The target is the KEOPS complex Pcc1-like subunit from Haloarculaceae.

Target sequence: MSLQATPPTEVSADVSLRVPRGGSETLEAGVAGVLAAVDGVEDVAVDRVTSVRPTWTDIRVDADVSLTLRVDDERNTADGRTELLQAGFGVMAVNCVDVTGDA

Starting antibody Fv, numbered sequentially along each chain: VH: QVQLVQSGAEVKKPGASVKVSCKASGYTLTDYDMHWVRQAPGQGLEWMGRIDDENGLTKYAPRLQDRVTMTRDTSTSTVYMELSSLRSEDTAVYYCARLDDDEDEDERPSDYWGQGTTVTVSS VL: DVVMTQSPLSLPVTLGQPASISCKSSQSIEGDYGVIMLNWFQQRPGQSPRRLIYKVSNRNSGVPDRFSGSGSGTDFTLKISRVEAEDVGVYYCMQNNSDSATFGQGTRLEIK

This is the structural model for those sequences.
């Protein structure tokens, strides 16, 4: 018998990210890659890119995203979900983290 | 007022190293990238590298990356450029520069340059 | 490396007349997602450089509107609509990507 995996939580969020100027085929793939590097984040979909500002070092992107979080129950709170995402490398801001579907 | 003040002129022998400082005032050093550009006598400008704002990561011109190191000391608001294994063709004026990006849709960026540091490499 | 080639290298101009400086890249510098990071710098005699134009056609703060930039692909142009005595100096184009930047060799503008 296999053990149950950490239950997934589906969320939507407004994010501001630093995306590398290359290494991905599309900007959306770059956005998804930044978020997917966060431990516990899966199945990132970019719902909408709302702002793109190229800089010397990177591309600053604001986007609406949908993703799956796998975090321990004690951290699976509104503040915990936001804190997890905000701590990601290249994540400048996280807003409007809403649970959209969990089982 | 934003101001970049560089260290004084240096005379070095081939094979030595030089470390040029750029002291920033009027802003928080980690809020902006810092670039280094050099100019040999009678020649054009050459971009040497940058140190990124918050994360402090560096990127160097490929021709120099084996010999250049850029660092910063946030407690003294100073950026450093060190060039090792000096050669006569490294004789140049070295500039630090803050080359801002546009922050808002209607905001025009400003540039700030140090006064330049003359480095002379001679036997 | 991307090589930036300027022409002419020396540009004598009569006061009040227009000037035009060409900059060509060895390959397209249109970056990912359609962005062109092409800059123009001015260096007056005995001074540090200053940037005039960023992202092909946008003027930096404090740059007079007689300076304009244009171009796409590999071909870029700086224009001065009416040259003034203070415009004497060397003009450089520069491209940048996430890893590096490359200056053109410079165009010396002189009053004849």
């Amino acid at each position: 018998m296999s053990l149950q995996a950490t239950p997934p939580t589906e969320v939507s969020a407004d994010v501001s990210l630093r995306v590398p100027r290359g290494g991905s085929e599309t900007l959306e793939a770059g956005v998804a890659g930044v978020l997917a590097a966060v431990d516990g984040v899966e199945d990132v979909a970019v719902d909408r890119v709302t702002s793109v500002r190229p800089t010397w070092t990177d591309i600053r992107v604001d986007a609406d995203v949908s993703l799956t979080l796998r975090v321990d129950d004690e951290r699976n709170t509104a503040d915990g979900r936001t804190e997890l995402l905000q701590a990601g490398f290249g994540v400048m801001a996280v807003n409007c983290v809403d649970v959209t579907g969990d089982a | 007022q934003v101001q970049l003040v560089q260290s004084g002129a240096e005379v070095k022998k081939p094979g030595a190293s030089v470390k040029v400082s750029c002291k920033a005032s009027g802003y928080t050093l980690t809020d902006y990238d810092m670039h280094w550009v050099r100019q040999a006598p009678g020649q054009g400008l050459e971009w040497m590298g940058r140190i990124d704002d918050e994360n402090g990561l560096t990127k160097y011109a490929p021709r120099l990356q084996d010999r250049v190191t850029m660092t910063r000391d946030t407690s003294t608001s100073t950026v450093y450029m060190e060039l090792s294994s000096l050669r006569s063709e490294d004789t140049a004026v070295y500039y630090c520069a803050r080359l801002d990006d546009d922050e808002d849709e209607d905001e025009r960026p400003s540039d700030y340059w140090g006064q330049g540091t003359t480095v002379t490499v001679s036997s | 490396d991307v090589v930036m080639t300027q022409s002419p290298l020396s540009l004598p101009v009569t006061l009040g007349q227009p000037a035009s400086i060409s900059c060509k890249s060895s390959q397209s510098i249109e970056g990912d997602y359609g962005v062109i990071m092409l800059n123009w710098f001015q260096q007056r005699p005995g001074q540090s450089p200053r940037r005039l134009i960023y992202k092909v056609s946008n003027r930096n703060s404090g740059v007079p509107d007689r300076f304009s930039g244009s171009g796409s692909g590999t071909d870029f142009t700086l224009k001065i609509s009416r040259v003034e005595a203070e415009d004497v100096g060397v003009y450089y184009c520069m491209q940048n990507n996430s890893d590096s930047a490359t200056f053109g060799q410079g165009t010396r503008l002189e009053i004849k």

All structures and binding outcomes described here are computational predictions, and none comes from an assay.

Trial 1 introduces VH R50N/D102E and VL N96S into the starting design, which has no reliable placement on the target and hence no assignable contacts. The predicted effect is negative. The variant cannot be placed reliably either, so contacts offer no explanation, and the starting design remains the parent sequence.

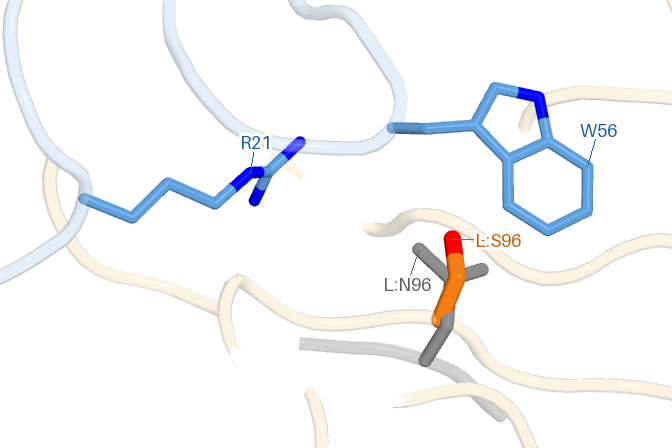
VL N96S near target Arg21 and Trp56, with the old side chain in gray, the new one in orange and target residues in blue. These views use one predicted model apiece and draw its polar contacts as dashes; the text counts only contacts that most of the models share.

Trial 2 combines VH D52H/D102E with VL M37D, again at positions without defined partners. This set is computed to be unfavorable and is discarded, with the binding mode still unresolved. Although it shares VH D102E with trial 1, neither trial isolates that substitution.

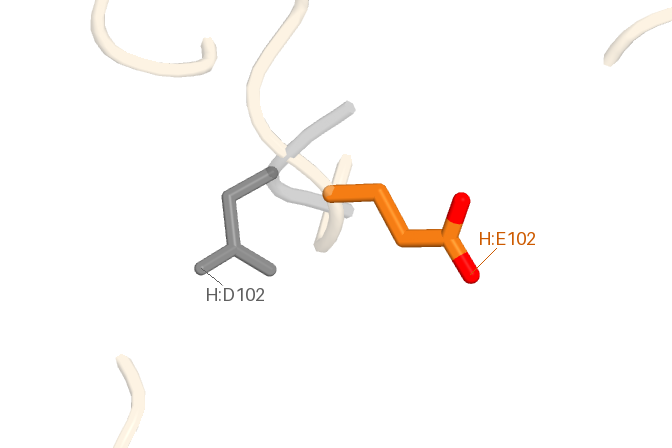
VH D102E, with no target residue close enough to be drawn.

Trial 3 makes VH D33P/E54Y and VL N96T, replacing residues whose contacts are likewise unknown. The result is a predicted gain, and the variant becomes the parent sequence. A defined complex emerges: VH Pro33 rests against target Thr57, VH Tyr54 against target Arg18 and Phe89, and VL Thr96 against target Trp56. Exchanging carboxylates for rings, and an amide for a branched side chain, plausibly supplies surfaces that are easier to bury, though the individual contributions cannot be separated.

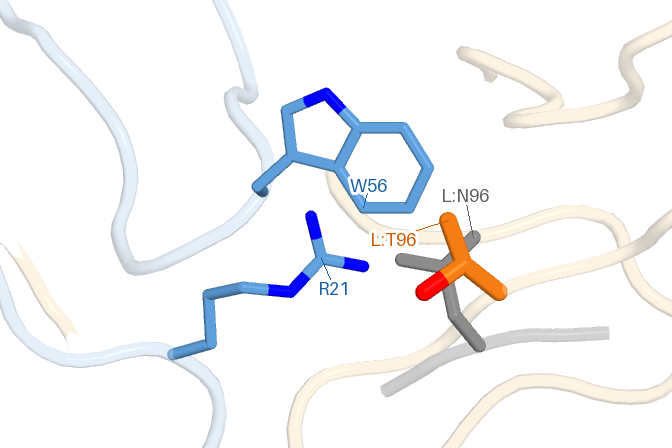
VL N96T beside target Arg21 and Trp56.

Trial 4 tests VH L99W/D101T and VL K55M. VH Leu99 and Asp101 both contact and hydrogen-bond to target Trp56, with Asp101 also touching target Thr55, while VL Lys55 hydrogen-bonds to the backbone of target Pro54. The modelled interaction gets much weaker and loses its defined geometry, so the parent sequence is kept. A bulky indole may crowd this target loop, and the other substitutions may remove hydrogen bonds to its backbone.

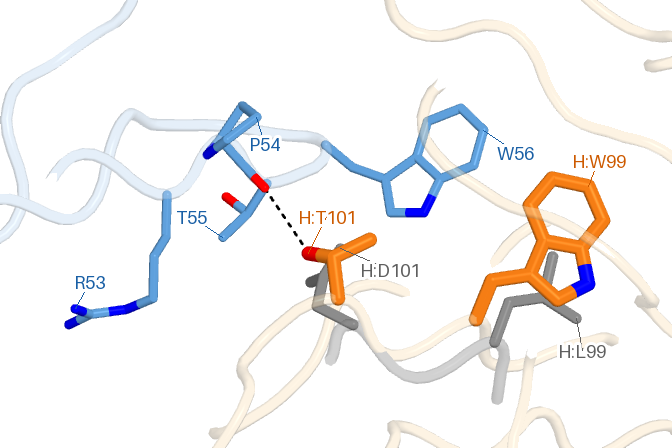
VH L99W/D101T with target Arg53, Pro54, Thr55 and Trp56.

Trial 5 brings in VH R50M and VL Y33S/M37L. VH Arg50 hydrogen-bonds to the backbone of target Trp56. VL Tyr33 lies against target Leu27, Val52 and Ile59 and bonds to the Leu27 backbone, and VL Met37 covers target Pro54 and Thr55. A large predicted loss follows, and the set is dropped. No dependable complex remains, perhaps in part because serine is too small and polar to cover that aliphatic patch.

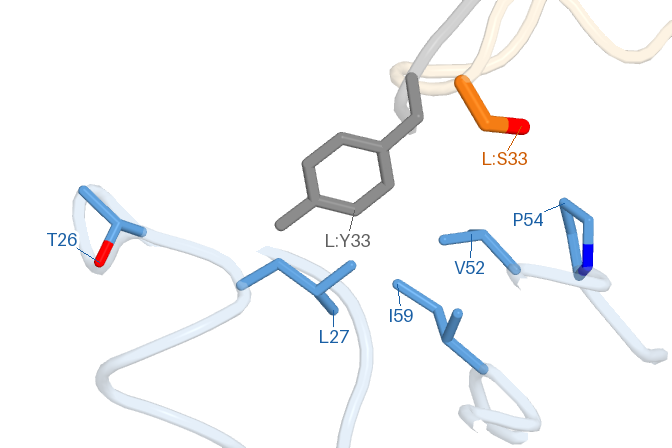
VL Y33S among target Thr26, Leu27, Val52, Pro54 and Ile59.

Trial 6 applies VH D53P/D104Y and VL V35T. VH Asp53 forms salt bridges with target Arg18 and Arg60 but sits near the like-charged target Asp58. VH Asp104 has no consistent partner, and VL Val35 touches target Pro54. The combination is computed to be favorable and becomes the parent sequence. VH Tyr104 now contacts and hydrogen-bonds to target Ser16, VL Thr35 stays on target Pro54, and VH Pro53 makes no lasting contact.

The Fv also shifts. VH Trp47 meets target Trp56, VH Arg50 trades its bond to that residue for contact with target Thr57, and VH Asp52 leaves Thr57 to pair with target Arg18, which VH Tyr54 no longer touches. The added contacts and relief of repulsion may together outweigh the lost salt bridges.

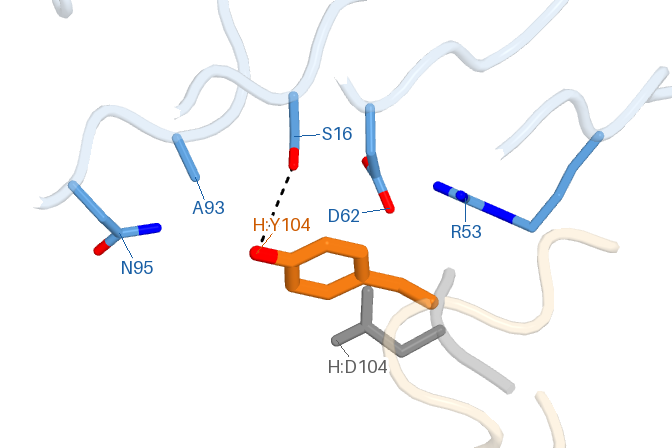
VH D104Y with target Ser16, Arg53, Asp62, Ala93 and Asn95.

Trial 7 examines VH D101L and VL T35Y/S98M. VH Asp101 touches target Thr55 and hydrogen-bonds to the target Trp56 backbone, VL Thr35 meets target Pro54, and VL Ser98 grazes target Arg21 and Trp56. The predicted effect is strongly negative, leaving the parent sequence unchanged. The variant has no clear binding mode. A leucine side chain cannot accept the hydrogen bond, and the larger VL residues may fit poorly.

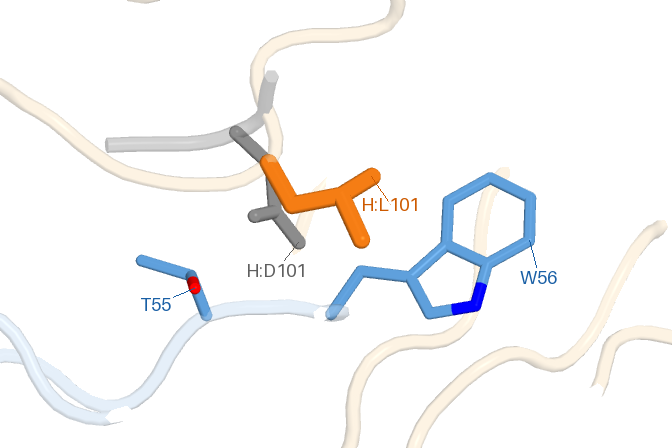
VH D101L next to target Thr55 and Trp56.

Trial 8 substitutes VH D102Y and VL T35L/T96V. VH Asp102 forms salt bridges with target Arg53 and Arg60 and touches target Thr55. VL Thr35 contacts target Pro54, and VL Thr96 contacts and hydrogen-bonds to target Trp56. These changes are computed to be highly unfavorable and are not retained. The placement becomes uncertain, plausibly because tyrosine lacks the charge that suits the arginines and valine lacks threonine's hydroxyl.

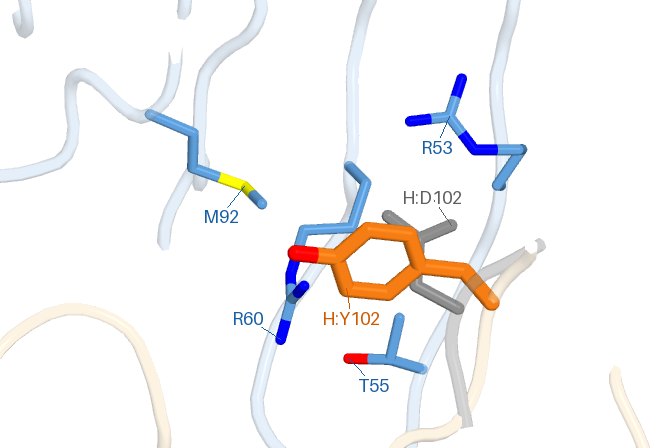
VH D102Y with target Arg53, Thr55, Arg60 and Met92.

Trial 9 introduces VH P33T/N55D/Y104S. VH Pro33 lies against target Arg18 and Thr57, VH Asn55 touches target Phe89, and VH Tyr104 hydrogen-bonds to target Ser16. The predicted loss is large, and the parent sequence stands. New contacts cannot be assigned, but removing the rings probably reduces packing, and a charge beside the target phenylalanine may be costly to bury.

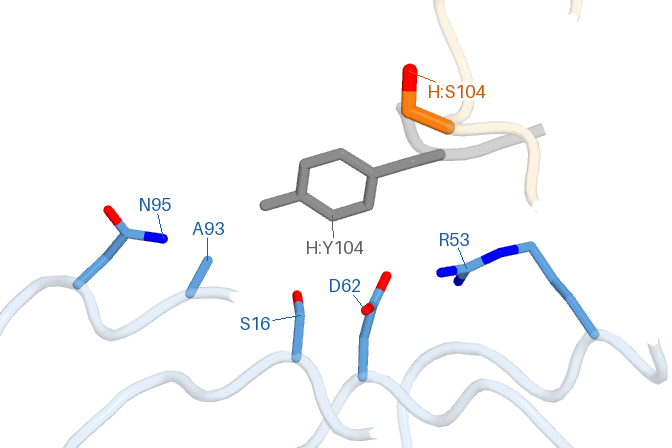
VH Y104S near target Ser16, Arg53, Asp62, Ala93 and Asn95.

Trial 10 consists of VH D31G/R50P/Y54D. VH Asp31 only brushes target Arg18, and VH Arg50 contacts target Thr57. VH Tyr54 lies over target Gly88 and Phe89 and hydrogen-bonds to the backbone of target Ala87 and Phe89. The modelled interaction weakens sharply, and the variant, which has no settled orientation, is discarded. Aspartate probably cannot reproduce the tyrosine's reach and flat surface, while proline at VH 50 may distort the strand leading into CDR-H2.

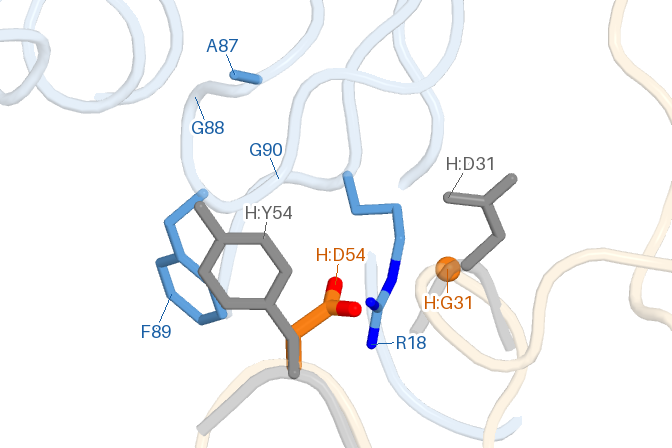
VH D31G/Y54D with target Arg18 and Ala87 through Gly90.

Trial 11 makes VH R50E/D102F/E103D. VH Arg50 rests on target Thr57, VH Asp102 pairs with target Arg53 and Arg60, and VH Glu103 only just reaches that same Arg53. The set is rejected with a large predicted loss and no reliable complex. As in trial 8, an aromatic ring replaces the carboxylate facing the arginines, a likely cost, although the charge reversal at VH 50 could also contribute.

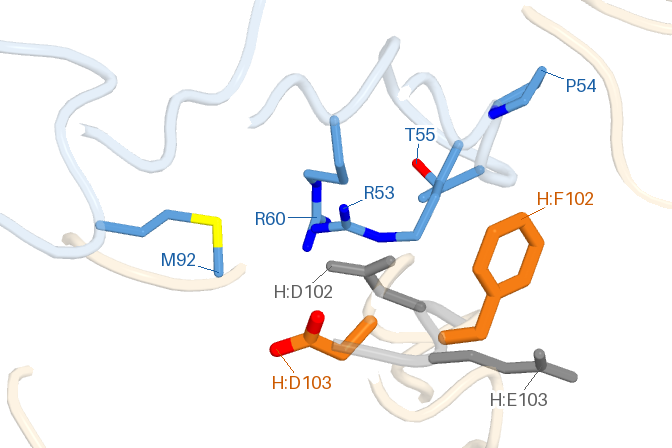
VH D102F/E103D beside target Arg53, Pro54, Thr55, Arg60 and Met92.

Trial 12 tests VH Y54N/L99W/Y104H, at residues that respectively engage target Ala87 to Phe89, Trp56 and Ser16. The predicted effect is markedly negative, and the parent sequence is retained. The interface is no longer resolved. The shorter replacements for the tyrosines may fall short of their partners, and tryptophan at VH 99 may again be too large.

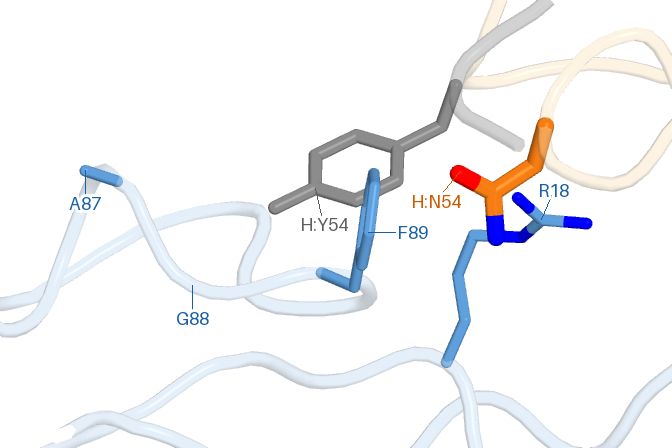
VH Y54N near target Arg18, Ala87, Gly88 and Phe89.

Trial 13 applies VH Y54F/L99A/D102N. VH Tyr54 bonds to the target backbone at Ala87 and Phe89, VH Leu99 adjoins target Trp56, and VH Asp102 bridges target Arg53 and Arg60. The combination is computed to be very unfavorable, gives no trustworthy structure and is set aside. Each substitution removes a specific feature, namely a hydroxyl, aliphatic bulk or a charge, and any of these could account for the result.

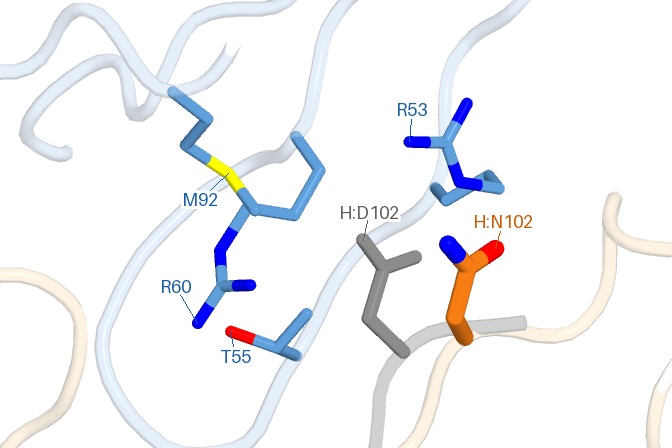
VH D102N with target Arg53, Thr55, Arg60 and Met92.

Trial 14 combines VH D52R/D102K with VL A101I. VH Asp52 pairs with target Arg18, VH Asp102 pairs with target Arg53 and Arg60, and VL Ala101 sits against target Trp56. The modelled interaction becomes far weaker, so nothing is carried forward. No clear arrangement survives. Positive charges facing the arginines are expected to repel them, and isoleucine may crowd the tryptophan.

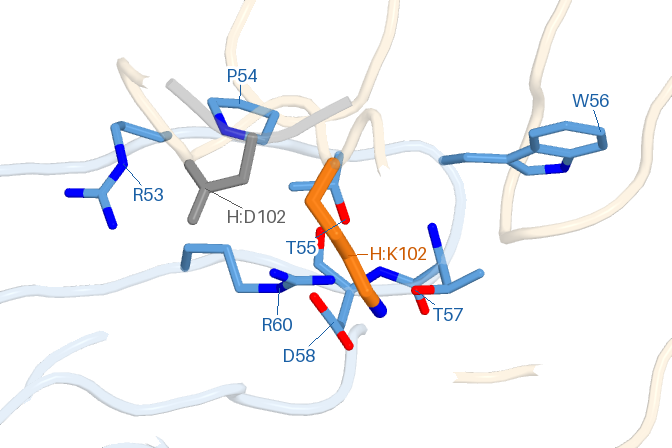
VH D102K alongside target Arg53 through Asp58 and Arg60.

Trial 15 brings in VH D52A/Y54E and VL D32Y. VH Asp52 and VL Asp32 form salt bridges with target Arg18 and Arg21, respectively, and VH Tyr54 covers target Gly88 and Phe89. A substantial predicted loss leaves the parent sequence in place. The variant's contacts are indeterminate, but giving up these ion pairs along with the aromatic packing is a plausible cause.

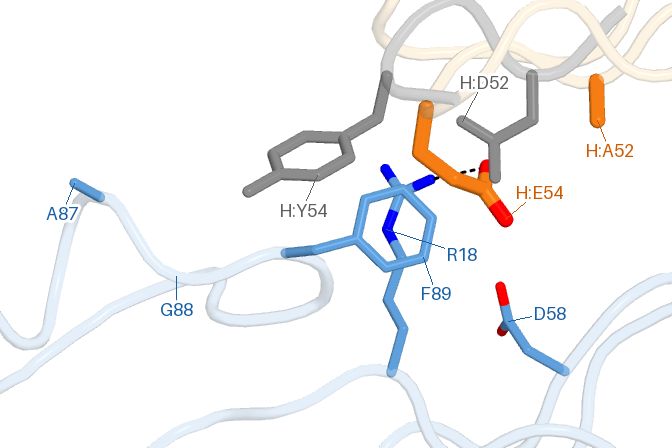
VH D52A/Y54E with target Arg18, Asp58, Ala87, Gly88 and Phe89.

Trial 16 examines VH D52E/L57E and VL S100P. VH Asp52 pairs with target Arg18, VH Leu57 has no persistent partner, and VL Ser100 skims target Trp56. The modelled interaction gets much stronger, and the variant becomes the parent sequence. VH Glu52 keeps the salt bridge and also contacts target Phe89, whereas VH Glu57 and VL Pro100 do not consistently touch the target. Glutamate's extra methylene may improve reach while preserving the charge. Indirect effects, such as proline stiffening CDR-L3, could also contribute.

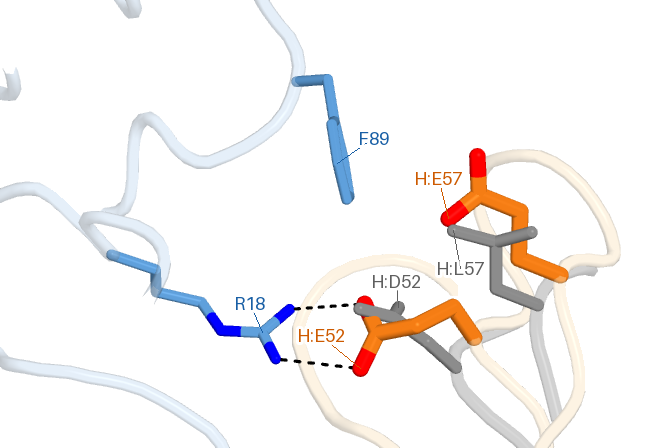
VH D52E/L57E with target Arg18 and Phe89.

Trial 17 introduces VH E105K/S110Q and VL V56A, at positions without regular target contact. The predicted effect is essentially neutral, and the parent sequence is kept. The new residues also stay out of the interface, which probably explains why even a charge reversal is tolerated.

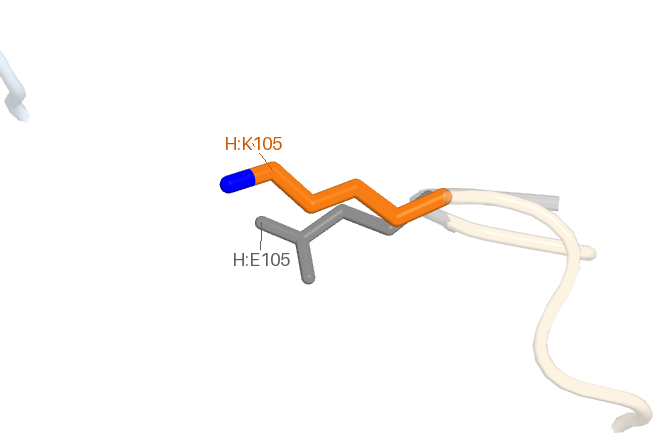
VH E105K, with no target residue near enough to appear.

Trial 18 makes VH P33N/E52D/Y54E. VH Pro33 touches target Arg18 and Thr57, VH Glu52 engages target Arg18 and Phe89, and VH Tyr54 lies along target Ala87 to Phe89. The set is computed to be strongly unfavorable and is dropped, with no well-defined complex. Aspartate at VH 52 supports a defined interface in earlier parent sequences, so the reversion alone seems unlikely to explain this, and loss of the proline or tyrosine probably contributes.

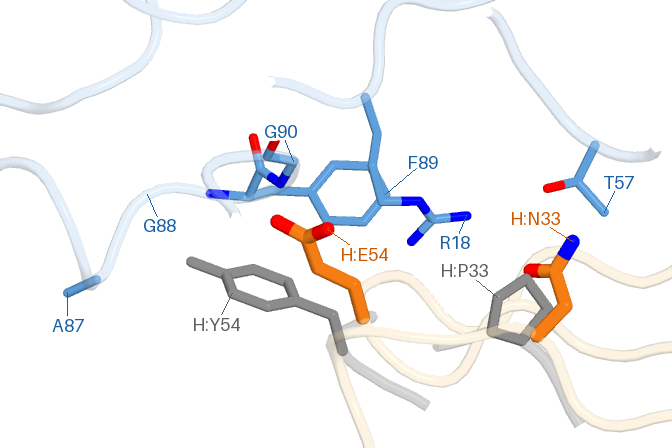
VH P33N/Y54E with target Arg18, Thr57 and Ala87 through Gly90.

The best design overall is that of trial 16, which shows a large predicted gain over the start and a confidently modelled interface. It carries VH D33P/D52E/D53P/E54Y/L57E/D104Y and VL V35T/N96T/S100P, accumulated in trials 3, 6 and 16.

Final sequence: VH: QVQLVQSGAEVKKPGASVKVSCKASGYTLTDYPMHWVRQAPGQGLEWMGRIEPYNGETKYAPRLQDRVTMTRDTSTSTVYMELSSLRSEDTAVYYCARLDDDEYEDERPSDYWGQGTTVTVSS VL: DVVMTQSPLSLPVTLGQPASISCKSSQSIEGDYGTIMLNWFQQRPGQSPRRLIYKVSNRNSGVPDRFSGSGSGTDFTLKISRVEAEDVGVYYCMQTNSDPATFGQGTRLEIK

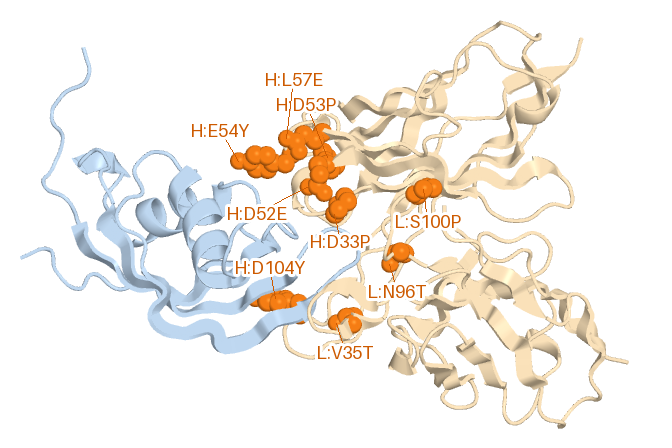
The whole final complex, with the target in pale blue, the binder in pale orange and side chains that differ from the start as orange spheres.

Because every trial changes several residues, preferences at single positions are inferences. The predictions favor a close-fitting pocket for target Trp56, lined by VH His35, Trp47 and Leu99 and VL Met94, Thr96 and Ala101. Around it they favor polar side chains that bond to the target backbone, with VH Asp101 at target Trp56 and VL Lys55 at target Pro54. They also favor carboxylates opposite the target's arginines: VH Glu52 at Arg18, VH Asp102 at Arg53 and Arg60, VH Asp100 at Arg60, and VL Asp32 at Arg21.

Rings supply much of the remaining modelled packing. VH Tyr54 offers both an aromatic face and hydrogen bonding to target Ala87 to Phe89, and VH Pro33 joins VH Arg50 at target Thr57. VH Tyr104 reaches target Ser16, and VL Tyr33 covers target Val52 and Pro54, sharing the latter with VL Thr35 and Met37. The predictions disfavor combinations that neutralize or reverse the arginine-facing acids, replace the contacting tyrosines with smaller or acidic residues, remove bonds to the target backbone, or markedly alter side-chain size around target Trp56.